# Side-chain changes in a minibinder against lipocalin 2

The starting design is an 80-residue helical minibinder against lipocalin 2 from Laurasiatheria. Every structure and every effect on binding described here is a computed prediction, and none has been measured.

Target sequence: MPRGLLWLGFSLLGALQIQAQDATPNLIPAPSLLRVPLQPNFQDDQFQGKWYVVGLAGNAFSKEEQGKFKMYSTTYELKEDHSYNVTSILLKNQNCDYFIRTFVPSSQPGEFNLGNIKGYPNLKSYTVRVVTTNYNEFAVVFFKAVSQNQENFKITLYGRTKELTPELKEDFIRFTKSLGLTDDHILFPVPIDKCIDG

Starting design: MKSFFEAMGEAALEAKKRGVKSLQEFLEFLRRKIEENGGDEELENVLIAALIIPDIFSVIFGALDDEDAEEFLERLRRER

Predicted starting complex, target first:
């Protein structure tokens, strides 16, 4: 039995596995954009308006946060230059907190960058991609932020209403897992009325 | 070498003690503190997370309003 040659072969494969594991960041790595679909023929005018955040997934979420997230809303308002003013409204204790930013179209319809990125000099990129939407019921949106030493990504399941069908939620889960996330990285915010009804 | 969650919790507590009340104010607080420190890798990680996941900020600030801050931070220190 040629133990030496076979043993060397197994050692090389083991070393490659160990090296790949060592190269894995503490966070699940952000996927290549090649693995993130883009909504065909994106209609920026139809995407406007309020969306409820029905589902969340991302490499910075953990199982311990299940049930702690309250549903928030995000409103997209199209500007004349086809950028969006994007306003999120979140319940913080008993008060409404507002988070406003601009998404600027990038190389293809349905893909955006964060506006005014020069205000964050260590942020190398911030990409938003509308993965799929039917505009009047649901949307799936991918977010990726890259700095010198960290990559974060998030996928949102948007609903025009606070409830979506189990089938849509299952499709969302399947998509997020295809990008390397696990059940521990997936949350469904608790529906609320305060702040986000308006 | 603080965990991401511990670093965010400590930054949020300091910001709250200084009168920060909103996510926008927190982002500005982080930007100023990073500049004052001449760069700060830990706070830069917090800033990037807050830009993409504002939901975490809302949860942390809510917990700091409702719980003993030291007890909450101790819990975060045990998480990875």
């Amino acid at each position: 039995m040629p133990r030496g040659l076979l043993w060397l072969g197994f050692s090389l494969l083991g070393a490659l596995q160990i090296q790949a594991q060592d190269a894995t960041p503490n966070l699940i790595p952000a996927p290549s954009l090649l693995r993130v679909p883009l909504q065909p023929n994106f209609q920026d005018d139809q995407f406007q308006g309020k969306w409820y955040v029905v589902g969340l997934a991302g490499n910075a979420f953990s199982k311990e946060e299940q049930g702690k997230f309250k549903m928030y809303s995000t409103t997209y308002e199209l500007k004349e230059d086809h950028s969006y003013n994007v306003t999120s409204i979140l319940l913080k204790n008993q008060n409404c907190d507002y988070f406003i930013r601009t998404f600027v179209p990038s190389s293809q319809p349905g893909e955006f960058n964060l506006g005014n990125i020069k205000g964050y000099p260590n942020l190398k990129s911030y990409t938003v991609r509308v993965v799929t939407t039917n505009y009047n019921e649901f949307a799936v949106v991918f977010f990726k932020a890259v700095s010198q030493n960290q990559e974060n990504f998030k996928i949102t399941l948007y609903g025009r209403t606070k409830e979506l069908t189990p089938e849509l939620k299952e499709d969302f889960i399947r998509f997020t897992k295809s990008l390397g996330l696990t059940d521990d990285h997936i949350l469904f915010p608790v529906p609320i009325d305060k702040c986000i009804d308006g | 070498m603080k965990s991401f969650f511990e670093a965010m919790g400590e930054a949020a507590l300091e910001a709250k003690k200084r009168g920060v009340k909103s996510l926008q104010e927190f982002l500005e607080f982080l930007r100023r503190k990073i500049e004052e420190n001449g760069g700060d890798e830990e706070l830069e990680n917090v800033l990037i997370a807050a830009l993409i996941i504002p939901d975490i900020f809302s949860v942390i600030f809510g917990a700091l309003d409702d719980e003993d801050a030291e007890e909450f931070l101790e819990r975060l220190r045990r998480e990875r």

The binder sits mainly on its second, third and fourth helices. At the centre, its I52 lies against target strand residues including Y126 and F143, while its D55 hydrogen bonds to target Y72. Binder L23, L27 and P54 gather around target F99, and binder L47 and L51 meet target Y120.

## V to Y at position 59

On this prediction, changing V to Y at position 59 would make binding much stronger. Both side chains reach from the fourth helix to target K68 and F69, but the ring probably covers the lysine's aliphatic stem and its aromatic neighbour more fully. Binder F5 and F57 also gain contacts with target E65 and K92, respectively. The change is kept.

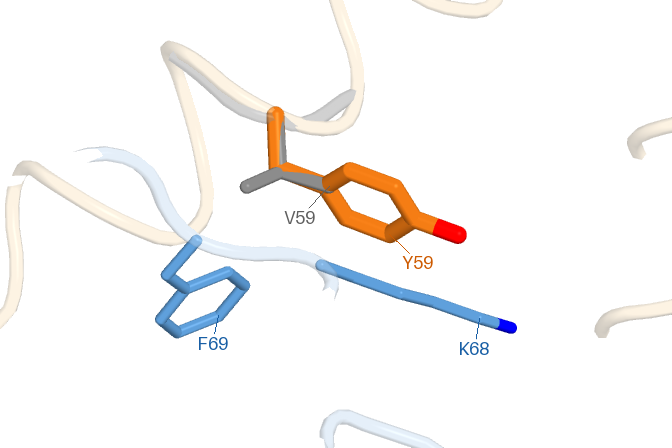
V to Y at position 59 beside target K68 and F69, with the old side chain gray, the new one orange and target residues blue. Throughout, dashed lines are the polar contacts of just the one model drawn; a bond that most other predictions lack is treated as absent in the text.

## E to P at position 41

With E changed to P at position 41, predicted binding is essentially unaffected. The glutamate, in the third helix, hydrogen bonds to target N149, which proline only grazes, so that bond appears dispensable. The design keeps E41.

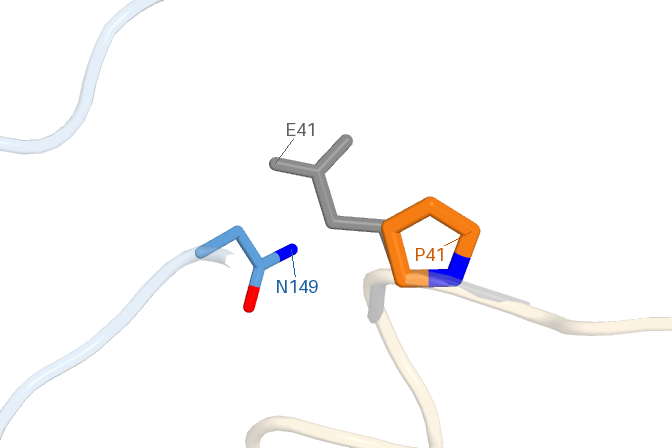
E to P at position 41, beside target N149.

## S to N at position 58

The variant with S changed to N at position 58 is predicted to perform worse than the best design so far. Asparagine keeps this fourth-helix site against target L90 and adds a hydrogen bond to the backbone of target L91. However, binder F57 loses touch with target K92, which may outweigh the new bond. Serine stays.

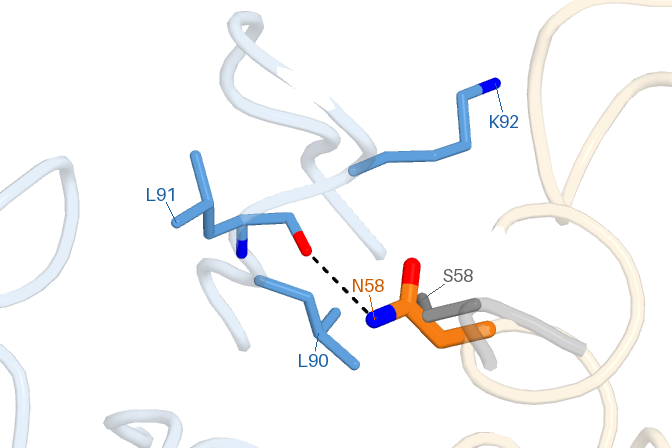
S to N at position 58, with target L90, L91 and K92.

## N to E at position 45 and D to F at position 55

When N to E at position 45 and D to F at position 55 are introduced together, predicted binding is greatly weakened. Beforehand, binder N45 hydrogen bonds to target Q150 and binder D55 to target Y72. The variant cannot be placed reliably, so its contacts are unknown. Phenylalanine could not reproduce the aspartate's bond, but neither change can be blamed alone, and both are dropped.

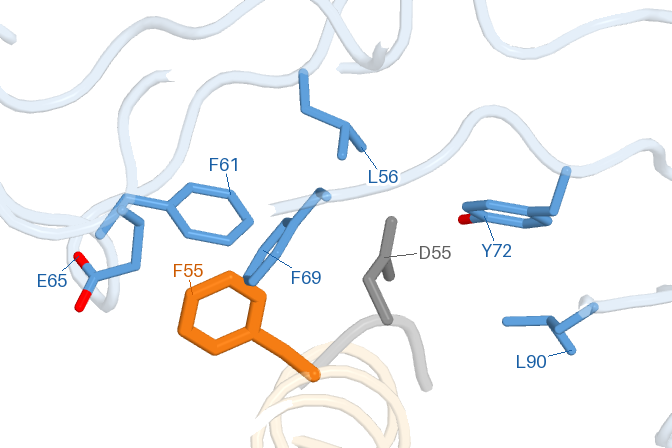
D to F at position 55, laid onto the earlier design's pose near target L56, F69 and Y72.

## D to L at position 55

As modelled, D to L at position 55 would make binding much weaker. Aspartate rests against target L56 and F69 while bonding to Y72. With leucine the binder sits differently, bringing this position to target F99, R101, L114, Y120 and Y126. As the two side chains are similar in size, the carboxylate probably helps fix the original orientation. Aspartate is retained.

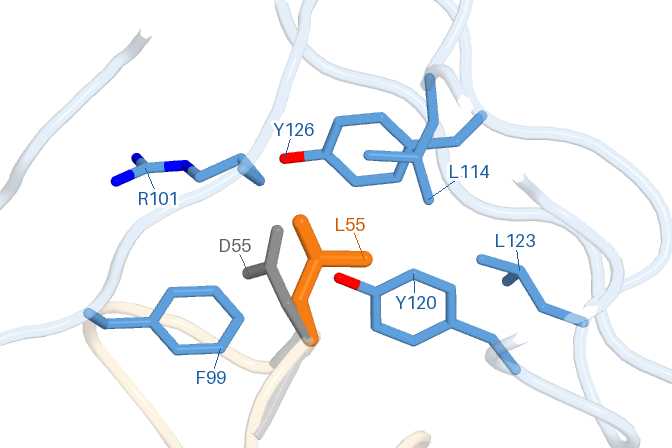
D to L at position 55, with the old binder laid onto the new pose near target F99, Y120 and Y126.

## E to T at position 44

For E to T at position 44, computed binding is about the same. Threonine preserves the third helix's hydrogen bond to target N122, suggesting that a shorter polar group suffices. Binder D55 loses its bond to target Y72 here, so that bond alone may not explain the aspartate's value. The change is set aside.

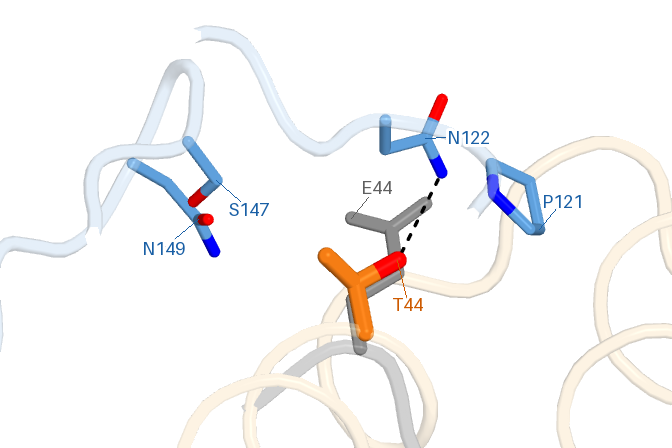
E to T at position 44, with target P121 and N122.

## L to W at position 27

Against the target, the L to W variant at position 27 is expected to perform far worse than the best design so far. Leucine, in the second helix, lies against target F99, whereas tryptophan yields no dependable placement. The indole may be too bulky for this spot, and leucine stays.

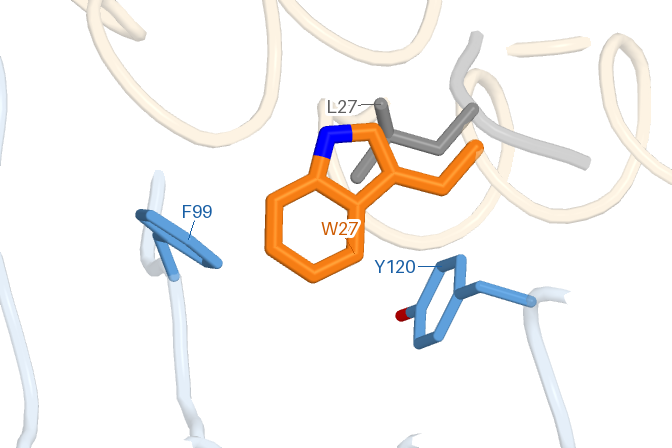
L to W at position 27, with target F99 and Y120.

## I to F at position 53

When I to F at position 53 is introduced, predicted binding improves. From the loop between the third and fourth helices, isoleucine touches target F61 and K154. Phenylalanine keeps both and also reaches target A60 and N152, probably filling this partly aromatic site better. Although binder F57 loses its contact with target K92, the change is carried forward alongside Y59.

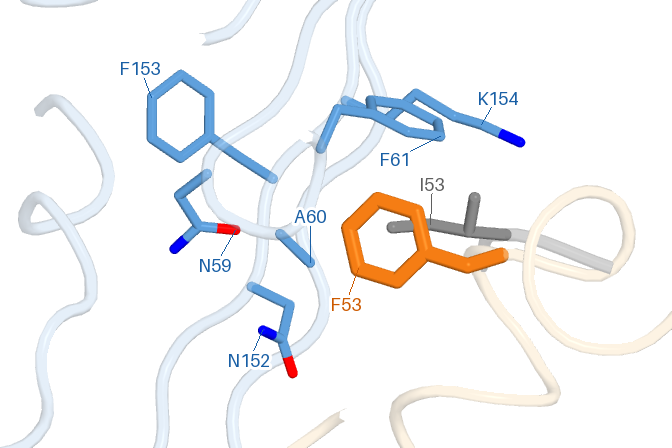
I to F at position 53, among target A60, F61, N152 and K154.

## Q to L at position 24 and N to H at position 45

On this prediction, Q to L at position 24 with N to H at position 45 would make little difference to binding. Leucine settles against target F99, which glutamine only brushes, but binder L27 loses that same partner, so the effects may cancel. Histidine meets target Q150 as asparagine does. Neither change is kept.

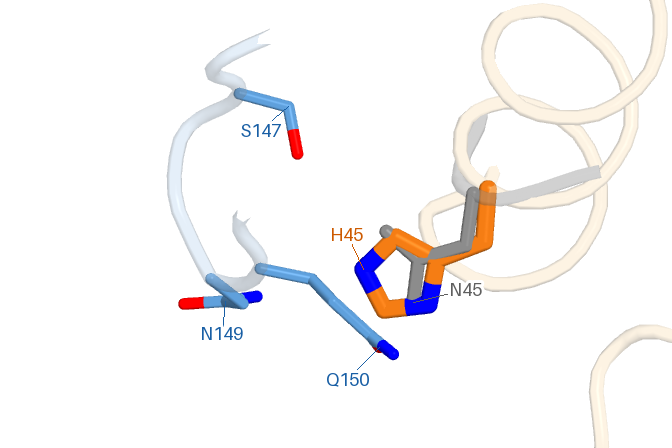
N to H at position 45, with target S147, N149 and Q150.

## L to E at position 51

With L changed to E at position 51, modelled binding suffers badly. This third-helix residue still touches target Y120, but its backbone hydrogen bond to target Y126 is gone. The binder shifts, and its second helix loses contacts with target D97, F99 and Y120. The likely cause is the cost of burying a charge among aromatic rings. Leucine remains.

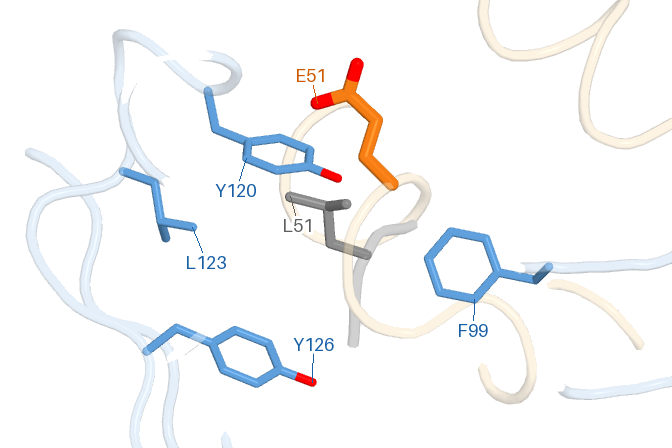
L to E at position 51, among target F99, Y120, L123 and Y126.

## S to N at position 58, with F53 present

The S to N variant at position 58 is now predicted to perform on a par with the best design so far. Here serine already bonds to the backbone of target L91, and asparagine does the same. The contact between binder F57 and target K92 is already absent, which may be why the earlier penalty disappears. Serine is kept.

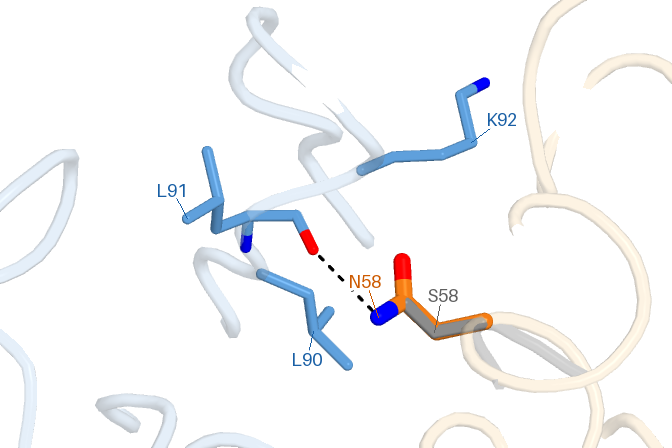
S to N at position 58, beside target L90, L91 and K92.

## M to L at position 1

When M to L at position 1 is introduced, computed binding is left essentially unchanged. Methionine skims target A23, and leucine skims A23 and T24, so the binder's tip seems to contribute little. Methionine stays.

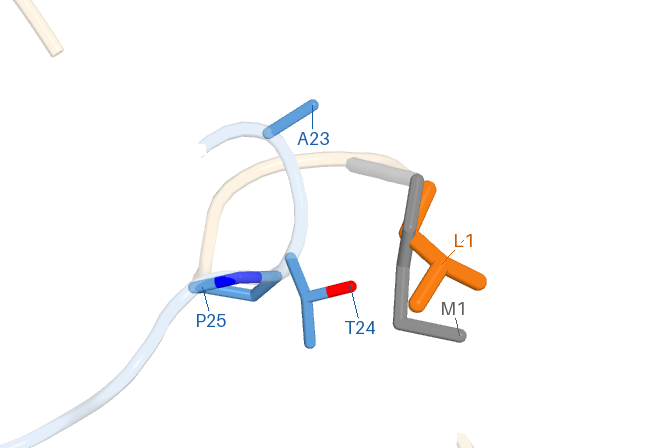
M to L at position 1, near target A23, T24 and P25.

## L to R at position 51 and F to N at position 61

As modelled, L to R at position 51 with F to N at position 61 would make binding much weaker. Binder L51 and F61 lie against target Y120 and K92, respectively, and no trustworthy arrangement emerges once they are replaced. The result fits an intolerance of charge at position 51, though the two effects cannot be separated. Both changes are dropped.

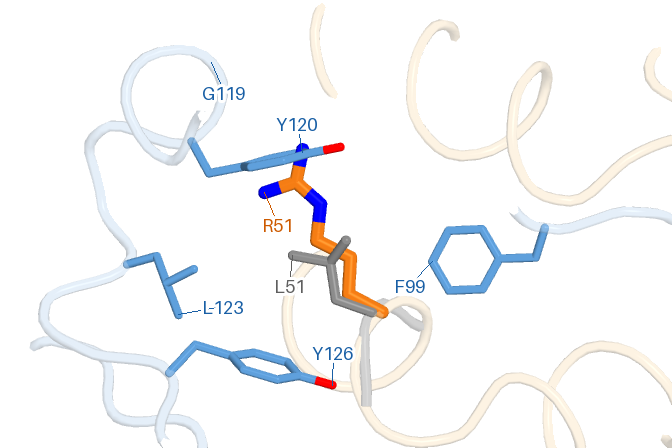
L to R at position 51, laid onto the earlier design's pose near target F99, Y120 and Y126.

## F to M at position 5 and R to T at position 31

For F to M at position 5 with R to T at position 31, predicted binding holds about level. In the first helix, phenylalanine rests on target A60, while methionine only brushes target E65. In the second, threonine gives up arginine's hydrogen bond to the backbone of target G119 and most of its contact with target Y120. These interactions seem expendable, but the pair is not adopted.

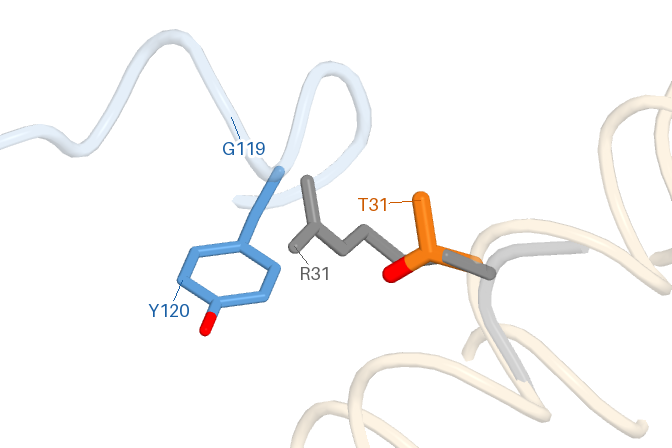
R to T at position 31, with target G119 and Y120.

## F to E at position 5

Against the target, the F to E variant at position 5 is expected to perform worse than the best design so far. The binder takes a different orientation, moving this position from target A60 to target F99. Repulsion from target E65, near the original site, is a plausible cause. The change is discarded.

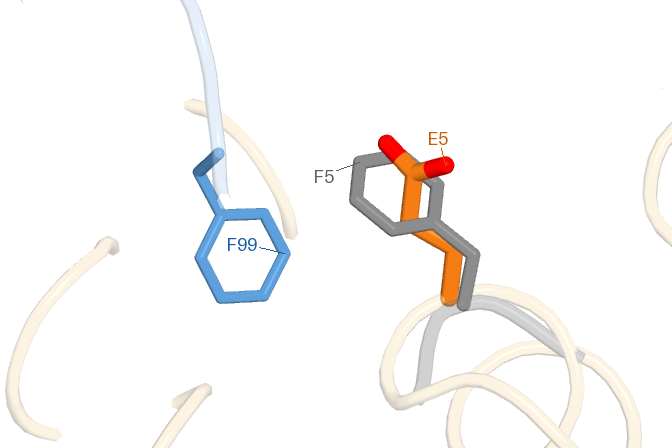
F to E at position 5, with the old binder laid onto the new pose beside target F99.

## F to K at position 5 and F to W at position 61

When F to K at position 5 and F to W at position 61 are introduced together, predicted binding improves. Lysine replaces simple contact with target A60 by a hydrogen bond to its backbone, and forms a salt bridge with target E65. Tryptophan keeps the fourth helix against target K92. Charge pairing would agree with the glutamate result, but neither change is tested alone. Both are carried forward.

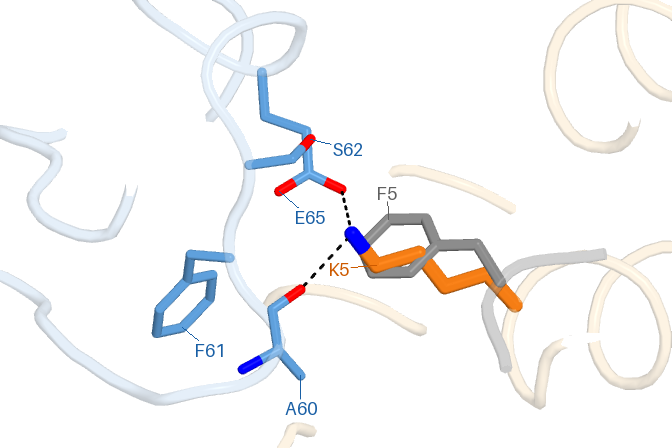
F to K at position 5, with target A60, F61, S62 and E65.

## E to D at position 79

On this prediction, E to D at position 79 would leave binding much the same. Glutamate, in the fifth helix, touches target E64, and aspartate still holds a like charge near it, so the chemistry hardly differs. Glutamate stays.

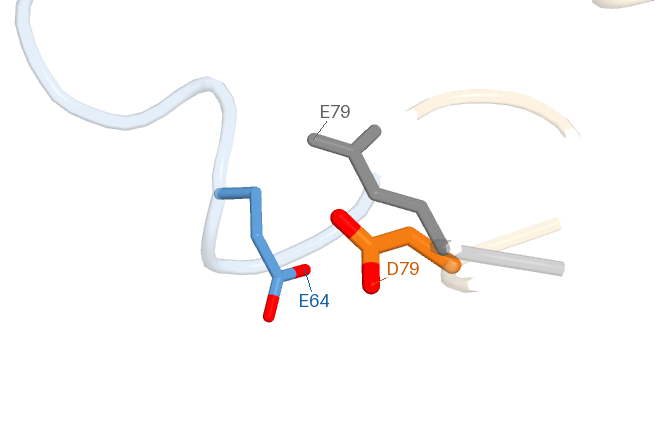
E to D at position 79, beside target E64.

## The final design and what the target wants

The best design overall combines F to K at position 5, I to F at position 53, V to Y at position 59 and F to W at position 61. It is predicted to bind far better than the start, with a confidently modelled interface.

Final sequence: MKSFKEAMGEAALEAKKRGVKSLQEFLEFLRRKIEENGGDEELENVLIAALIFPDIFSYIWGALDDEDAEEFLERLRRER

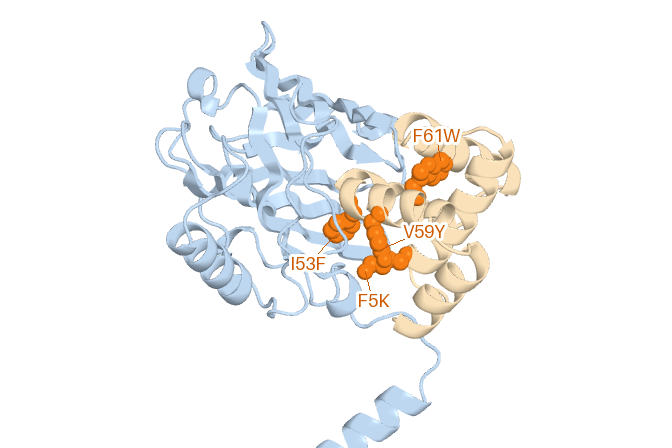
The final complex, with the target pale blue, the binder pale orange and side chains that differ from the start as orange spheres.

The predictions favor a hydrophobic centre, with binder L27 against target F99, binder L51 against target Y120, and binder I52, which is never varied, on the target's strands. They prefer aromatic rings at binder position 53, facing target F61 and K154, and position 59, facing target K68 and F69. Position 55 does best as aspartate, which in the final model bonds to target Y72 and forms a salt bridge with target K154. Binder K5 and W61 are favored as a pair.

Binder positions 1, 24, 31, 41, 44, 45 and 79 tolerate the changes tried without predicted gain, and asparagine at 58 is neutral at best. The predictions argue against tryptophan at 27, a charge at 51, a hydrophobic side chain at 55 and an acidic one at 5.